Reshaping a minibinder against a bacterial NUDIX domain protein

The target is a NUDIX domain-containing protein from the candidate phyla of bacteria: MGKLPGIFNVAVEAVIVKNGKVLITQRSFERSHAPGEWEIITGRVDQGETFEEALKREVKEEVNLVVEPLQPFNTFHFFRGPEKAEHLGVSFLCEYVSGEIALNDKEQIAYKWTTPKAALSLIKDISIINSIHKLEEII

The starting design is an 81-residue minibinder: METEEERKARLERIEFLTQLFYQFGFSLGSRKTQRKIIQLLQDRGELEAMYQVLKKKYEAATDPKKREILKKAMEFVKENM

Computed backbone of the complex, before any changes:
Amino acid sequence: MGKLPGIFNVAVEAVIVKNGKVLITQRSFERSHAPGEWEIITGRVDQGETFEEALKREVKEEVNLVVEPLQPFNTFHFFRGPEKAEHLGVSFLCEYVSGEIALNDKEQIAYKWTTPKAALSLIKDISIINSIHKLEEII
Amino acid sequence: METEEERKARLERIEFLTQLFYQFGFSLGSRKTQRKIIQLLQDRGELEAMYQVLKKKYEAATDPKKREILKKAMEFVKENM
């Protein structure tokens, strides 16, 4: 038997910009992966969704904002969960449109609108750091 | 009445979206992204401000390729005004 066809989950990362600043959020300490760590909103694409639909849904669910996905600018790859499910992901630059932040407190406990440079002082995840560096090349 | 902080934030947003418009739309990009940016600024009555940002960049640019990109961006915005 040769190499099996790959089965991948699909992820999106919503890099939300408002007035030149990006939104970062802090994971709830109750979460199994990376509790209490600062991150950029990510989520899985559900069957039947486009990337943009998933981005809008995840942002609305996690922080209650309306955004417009403008441009993909990065890709990433990771394994997650007890089965080490393989994921491929796409980072999108998203413009804030409207809304007031209301955190889904099961998932996120804090947020900051901050510069990309300042975000790097809080973010530990290598994949997210890479996304921020690539964001800096374009904004 | 708009505060000075609000005015500064609004102008910075226009500058940012205008930068993305010509950077991604003509240099790297997708017509879809350009149309989204036009719609975002048009919804707030900001296309004239966008045009003036592009004009300022065109007047400052010396690279012929950059000047052509900016000229085409100005034309595209004007067609939507």

The site on the target combines strand residues (Val17, Glu68 to Gln71, Phe73, Leu93 and Glu95 to Val97), helical residues (Glu52, Glu137 and Ile138) and loop residues (Asn19, Gly20 and the terminal Ile139). The binder meets it with two helices, the first presenting Arg13, Phe16, Leu17, Leu20, Gln23 and Phe24, and the second Lys32, Thr33, Lys36 and Leu40. All structures and binding changes described here are computed predictions, not experimental observations.

Every change is made in the binder, and each mutant is compared with the parent sequence, meaning the best design up to that point.

With leucine in place of Phe16, the mutant ranks worse. The phenylalanine ring lies against the target's Val17 and Ile139, and with leucine the binder cannot be placed reliably. Leucine is also hydrophobic, but may be too small to span those two side chains.

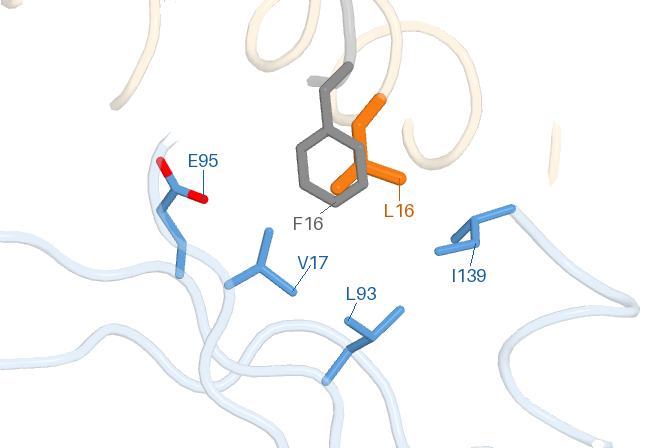
Leucine in place of Phe16 near the target's Val17, Leu93, Glu95 and Ile139, with the old side chain gray, the new one orange and target residues blue. The close-ups each come from a single predicted structure, whose polar contacts are dashed; the discussion ignores those that don't recur across predictions.

Histidine in place of Arg13, arginine in place of Leu17 and isoleucine in place of Phe24 leave the ranking about level. Position 13 gives up its salt bridge to the target's Glu95 and rests against Asn19 and Tyr96, while Arg17 takes over that bridge and hydrogen bonds to the Tyr96 backbone. Ile24 keeps the contact with Gln71 but not with Ile138. Gains and losses seem to cancel, and the parent sequence stays.

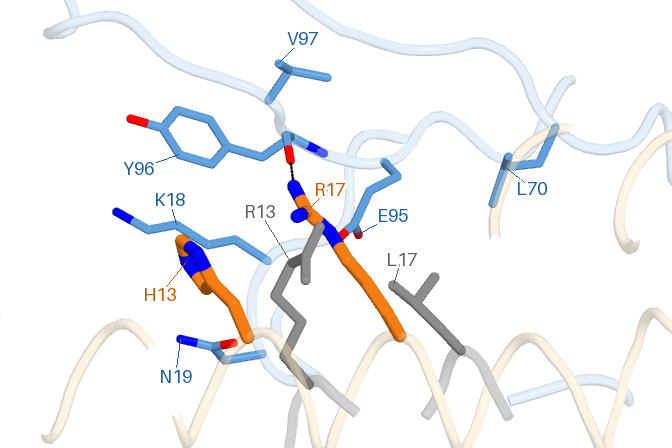
Arginine at 17 and histidine at 13, shown with the target's Asn19, Glu95 and Tyr96.

Glutamate in place of Ile37 makes the modelled interaction far weaker, and no dependable binding position emerges. Ile37, on the second helix, only grazes the target's Leu70, so lost contact explains little. A charge may be costly beside that leucine, or may disturb the binder's own packing.

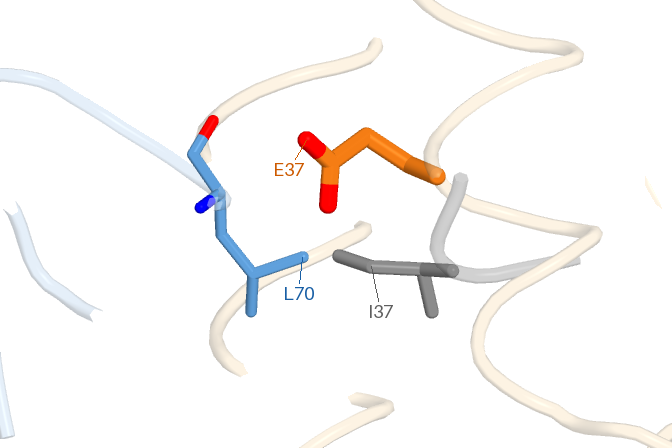
Glutamate in place of Ile37 beside the target's Leu70, with the mutant laid onto the earlier design's pose.

A mutant with methionine in place of Arg13 and glutamate in place of Lys32 ranks much the same and is not kept. Both original salt bridges disappear: Met13 only brushes the target's Asn19 and Glu95, and Glu32 sits near the like-charged Glu52. The binder's Arg44 now pairs with Glu95, however, and Leu20 reaches Leu70, which may compensate.

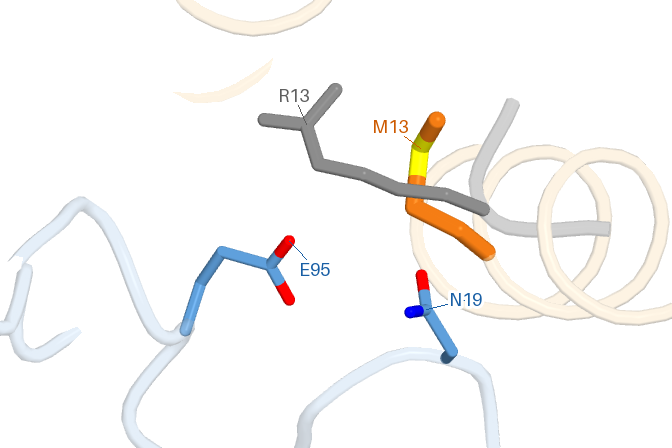
Methionine in place of Arg13, with the target's Asn19 and Glu95.

Putting phenylalanine in place of Arg13 and arginine in place of Gln23 ranks far worse. Arg13 had paired with the target's Glu95, and Gln23 had leaned on Ile138 and hydrogen bonded to its backbone. The mutant's placement is too uncertain to show what replaces them, and either change could be responsible.

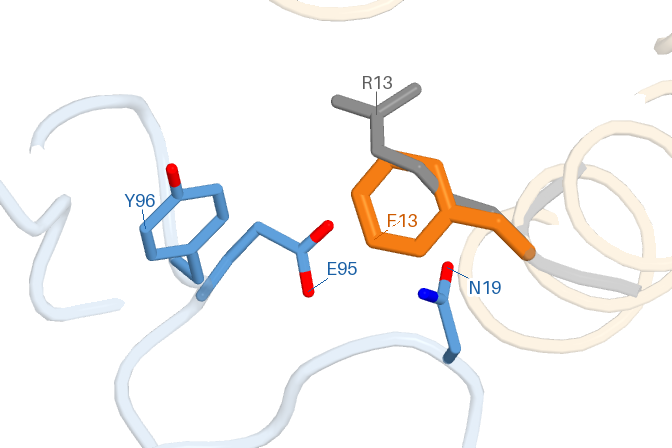
Phenylalanine at 13 near the target's Asn19, Glu95 and Tyr96, with the mutant laid onto the earlier design's pose.

The modelled interaction gets weaker with tyrosine in place of Leu20. The leucine sits against the target's Leu93, in the hydrophobic middle of the site, and the mutant has no well-defined position there. A large ring with a polar tip probably crowds this space.

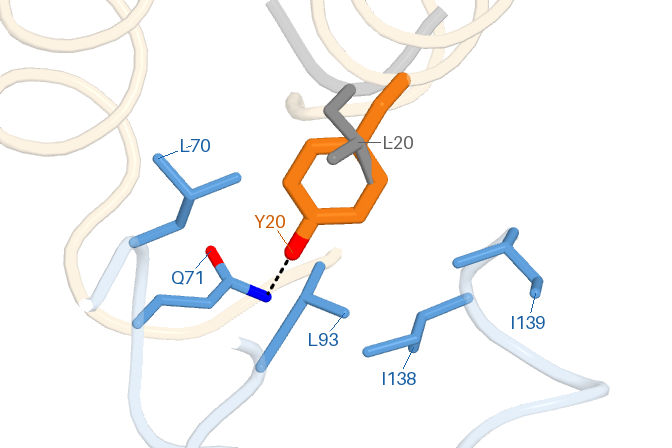
Tyrosine in place of Leu20 among the target's Leu70, Gln71, Leu93, Ile138 and Ile139.

Alanine in place of Glu12 ranks better, and this mutant becomes the parent sequence. The glutamate hardly reached the target's Asn19, whereas alanine sits snugly against it, and the binder's Leu20 gains a contact with Leu70. A short, helix-friendly side chain plausibly lets the first helix settle against this loop.

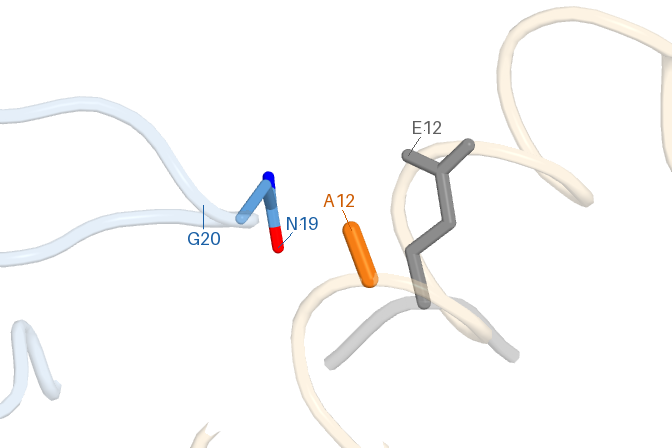
Alanine in place of Glu12, next to the target's Asn19 and Gly20.

With valine in place of Leu20 and glutamate in place of Lys32, the modelled interaction gets stronger, and both changes are carried forward. Leu20 touched the target's Leu70, Gln71 and Leu93; valine keeps only Leu93, but the binder's Phe16 now reaches Leu70 and Ile138, and Gln19 meets Ile138. A smaller residue may let its neighbours close in. Glu32 again trades a salt bridge with Glu52 for a like charge, which hardly explains a gain, though the two effects cannot be separated.

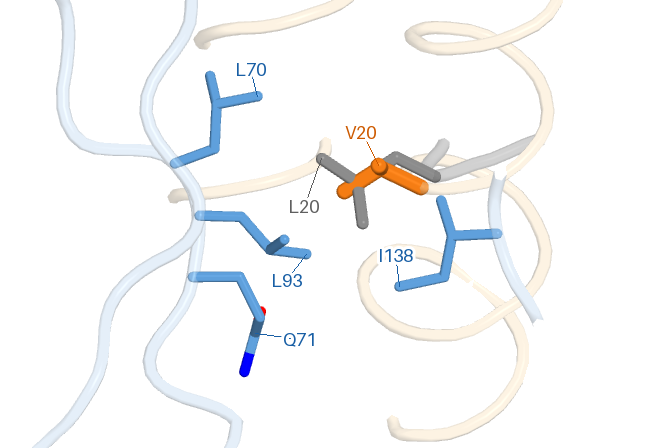
Valine in place of Leu20, with the target's Leu70, Gln71, Leu93 and Ile138.

Serine in place of Thr18, lysine in place of Gln19 and leucine in place of Phe21 together rank better, giving a new parent sequence. Position 19 shifts from the target's Ile138 to Ile139, while 18 and 21 make no lasting target contact before or after. Arg13 exchanges its Glu95 salt bridge for a hydrogen bond to Asn19, Lys36 gains Pro69 and Leu40 gains Glu68; Phe16 loses Ile138 and Val20 loses Leu93. The binder seems to reseat itself, and no single change can take the credit.

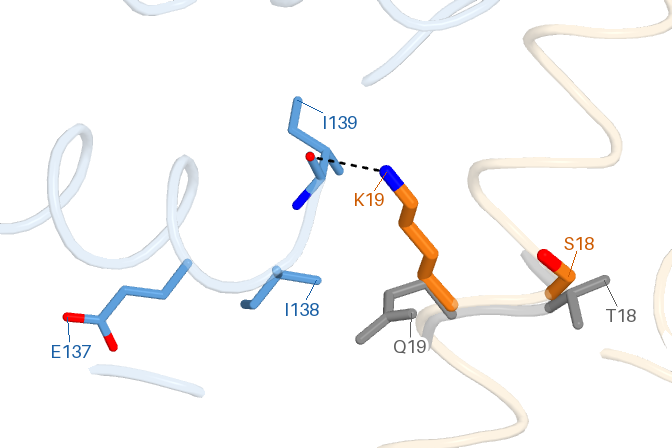
Lysine at 19 and serine at 18, shown with the target's Glu137, Ile138 and Ile139.

The ranking is far worse with phenylalanine in place of Arg13, methionine in place of Lys19 and glutamine in place of Glu32. The mutant finds no reliable position, and it lacks both the arginine that bonded to the target's Asn19 and the lysine that lay along Ile139. Phenylalanine at 13 again accompanies a large loss, but again with other changes.

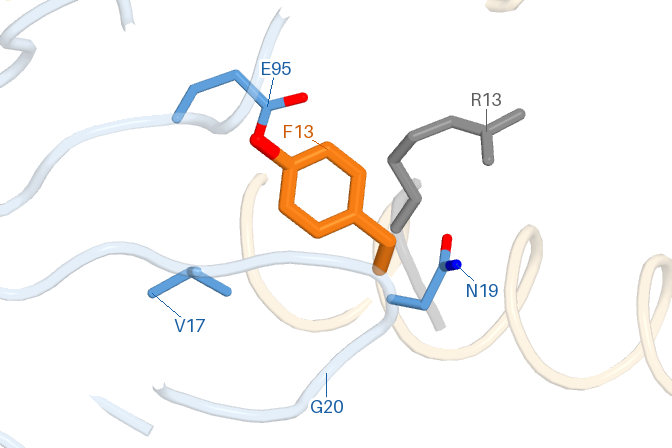
Phenylalanine in place of Arg13 near the target's Val17, Asn19, Gly20 and Glu95.

Leucine in place of Ala12, arginine in place of Phe24 and alanine in place of Leu40 leave the modelled interaction much weaker, with the binding position unresolved. Each could hurt: leucine adds bulk by the target's Asn19, arginine puts a charge where a ring covered Gln71 and Ile138, and alanine is probably too short to reach Glu68 and Glu95.

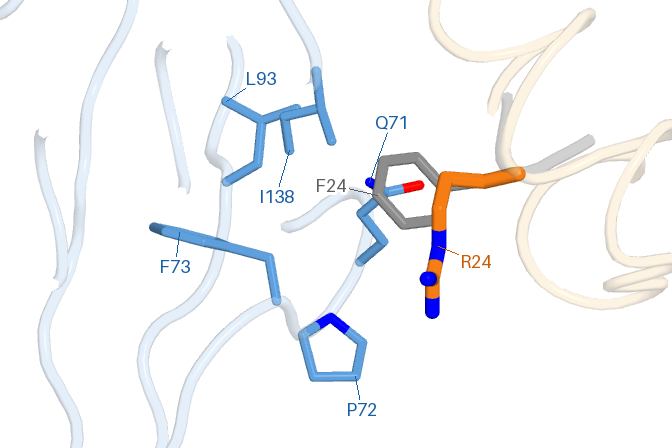
Arginine in place of Phe24, with the target's Gln71, Phe73, Leu93 and Ile138.

A mutant carrying tyrosine in place of Arg13, glutamate in place of Lys19 and lysine in place of Gln23 ranks far worse and cannot be positioned with confidence. Gln23 only skims the target's Glu137 and Ile138 in the parent sequence. Likelier causes are removing the arginine that bonds to Asn19, or putting an acid near Glu137 and the carboxyl terminus at Ile139.

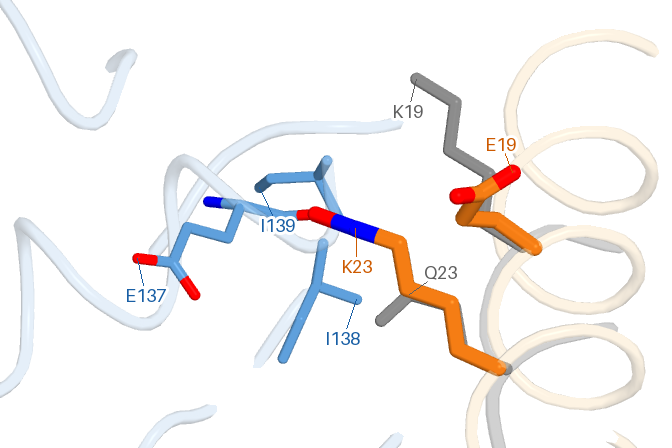
Lysine at 23 and glutamate at 19, beside the target's Glu137, Ile138 and Ile139.

When alanine goes in place of Leu17 and valine in place of Phe24, the modelled interaction weakens greatly and the binder's position becomes uncertain. Leu17 had rested on the target's Glu95, and Phe24 on Gln71 and Ile138. Shrinking both probably leaves too little surface in contact. The earlier mutant that tolerated isoleucine at 24 had a long arginine at 17.

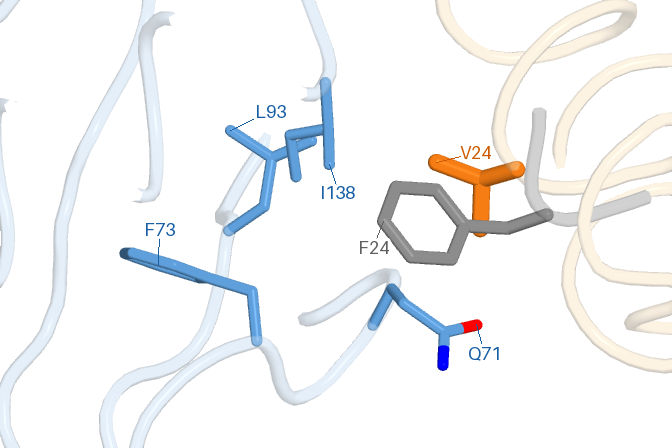
Valine in place of Phe24, with the target's Gln71, Phe73, Leu93 and Ile138.

Arginine in place of Lys36 ranks worse. It preserves the salt bridges to the target's Glu52 and Glu68 and the hydrogen bond to the Pro69 backbone, and still touches Leu70. But it lies against Glu52 instead of Glu68 and Pro69, and the binder's Arg13 loses its bond to Asn19. Shape seems to matter here as well as charge, with lysine's compact tip the better fit.

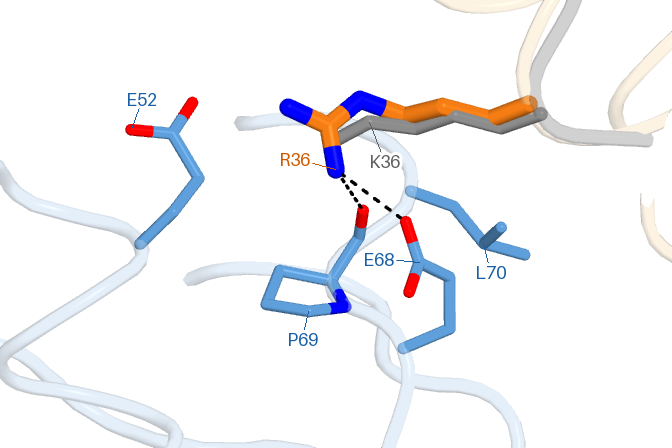
Arginine in place of Lys36 among the target's Glu52, Glu68, Pro69 and Leu70.

Tyrosine in place of Ala12, tyrosine in place of Phe16 and phenylalanine in place of Gln23 make the modelled interaction far weaker. Tyr12 still touches the target's Asn19, and Tyr16 keeps Val17 and Ile139 but loses Leu70. Phe23 makes no lasting contact, and Arg13 no longer bonds to Asn19. The added bulk may hold the first helix away, though these modest losses do not fully explain so large a drop.

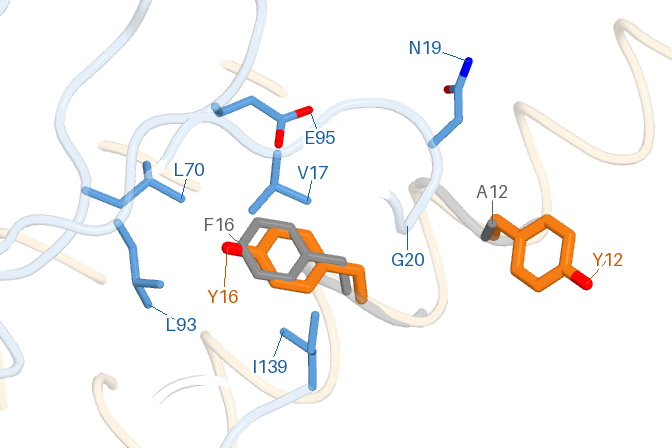
Tyrosines at 16 and 12, with the target's Val17, Asn19, Leu70 and Ile139.

Lysine in place of Arg7 leaves the ranking essentially unchanged, and the parent sequence stands. Neither side chain makes steady contact with the target from this early part of the first helix, and the charge is conserved.

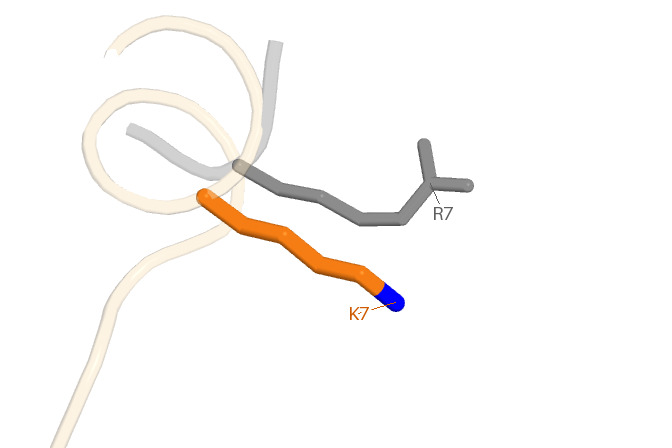
Lysine in place of Arg7, with no target residue close enough to be drawn.

With leucine in place of Phe24, tyrosine in place of Glu32 and valine in place of Thr33, the mutant ranks far worse and has no trustworthy placement. Thr33 hydrogen bonds to the target's Gln71 and the Leu70 backbone, and valine has a similar shape without the hydroxyl. That is a plausible cause, but so are the smaller side chain over Ile138 and the new ring near Glu52.

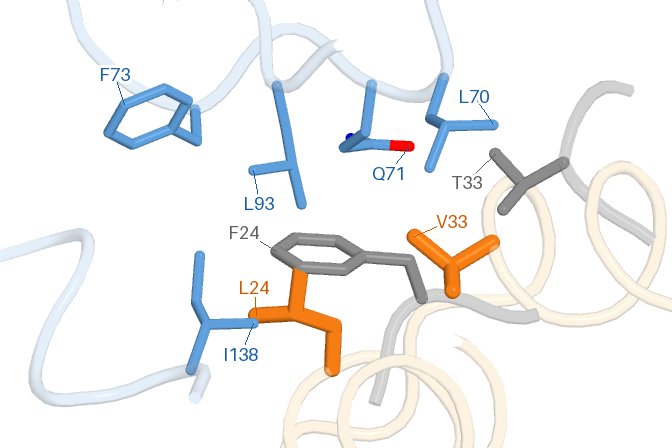
Leucine at 24 and valine at 33, with the target's Leu70, Gln71, Phe73 and Ile138.

The modelled interaction gets far weaker with leucine in place of Arg13, leucine in place of Phe16 and aspartate in place of Glu32, and the binding position is again unclear. Leu13 cannot offer a side-chain hydrogen bond to the target's Asn19, and Asp32 remains acidic. Phe16 had covered Val17, Leu70 and Ile139, and since leucine alone was harmful there earlier, it probably contributes.

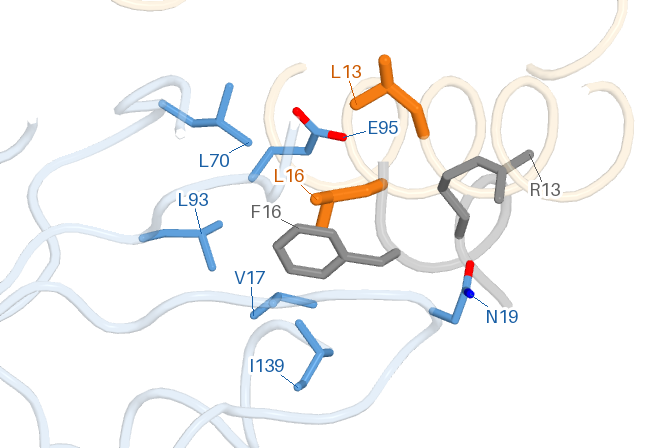
Leucines at 16 and 13, with the target's Val17, Asn19, Leu70 and Ile139.

The best design overall carries Ala12, Ser18, Lys19, Val20, Leu21 and Glu32. It ranks far better than the starting design, and its interface is predicted with confidence.

Its sequence is: METEEERKARLARIEFLSKVLYQFGFSLGSRETQRKIIQLLQDRGELEAMYQVLKKKYEAATDPKKREILKKAMEFVKENM

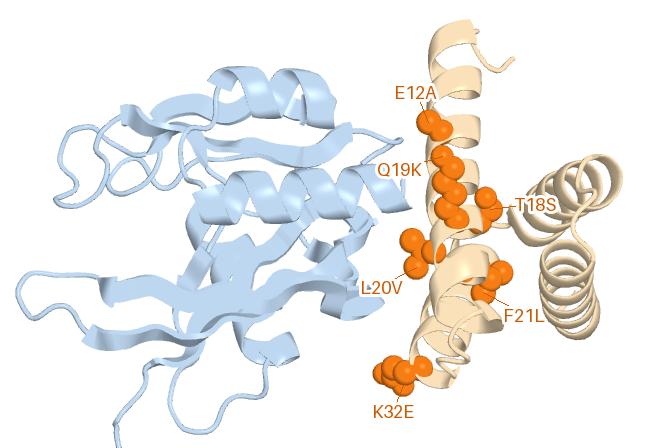
The final complex, with the target pale blue, the binder pale orange and side chains that differ from the start as orange spheres.

On the binder's first helix, the predictions favor phenylalanine at 16 over the target's Val17, Leu70 and Ile139, a small residue at 12 beside Asn19, and a modest aliphatic one at 20. The best design also has Arg13 bonding to Asn19, Leu17 against Glu95, Lys19 along Ile139 and Phe24 over Gln71 and Ile138, although these were only varied in combination.

On the second helix, they favor lysine at 36 between the target's Glu52 and Glu68, and isoleucine over an acid at 37. The hydroxyl of Thr33 bonds to Gln71 and the Leu70 backbone, Leu40 covers Glu68 and Glu95, and Arg44 pairs with Glu95, so these look worth preserving. The original salt bridges from 13 and 32 appear dispensable.

Single changes argue against leucine at 16, tyrosine at 20, arginine at 36 and glutamate at 37. Combined changes cast more tentative doubt on bulk at 12, phenylalanine or tyrosine at 13, and shrinking 17 and 24 together. Overall, the predictions favor closely sized hydrophobic side chains in the middle of the site, with well-placed polar groups around them.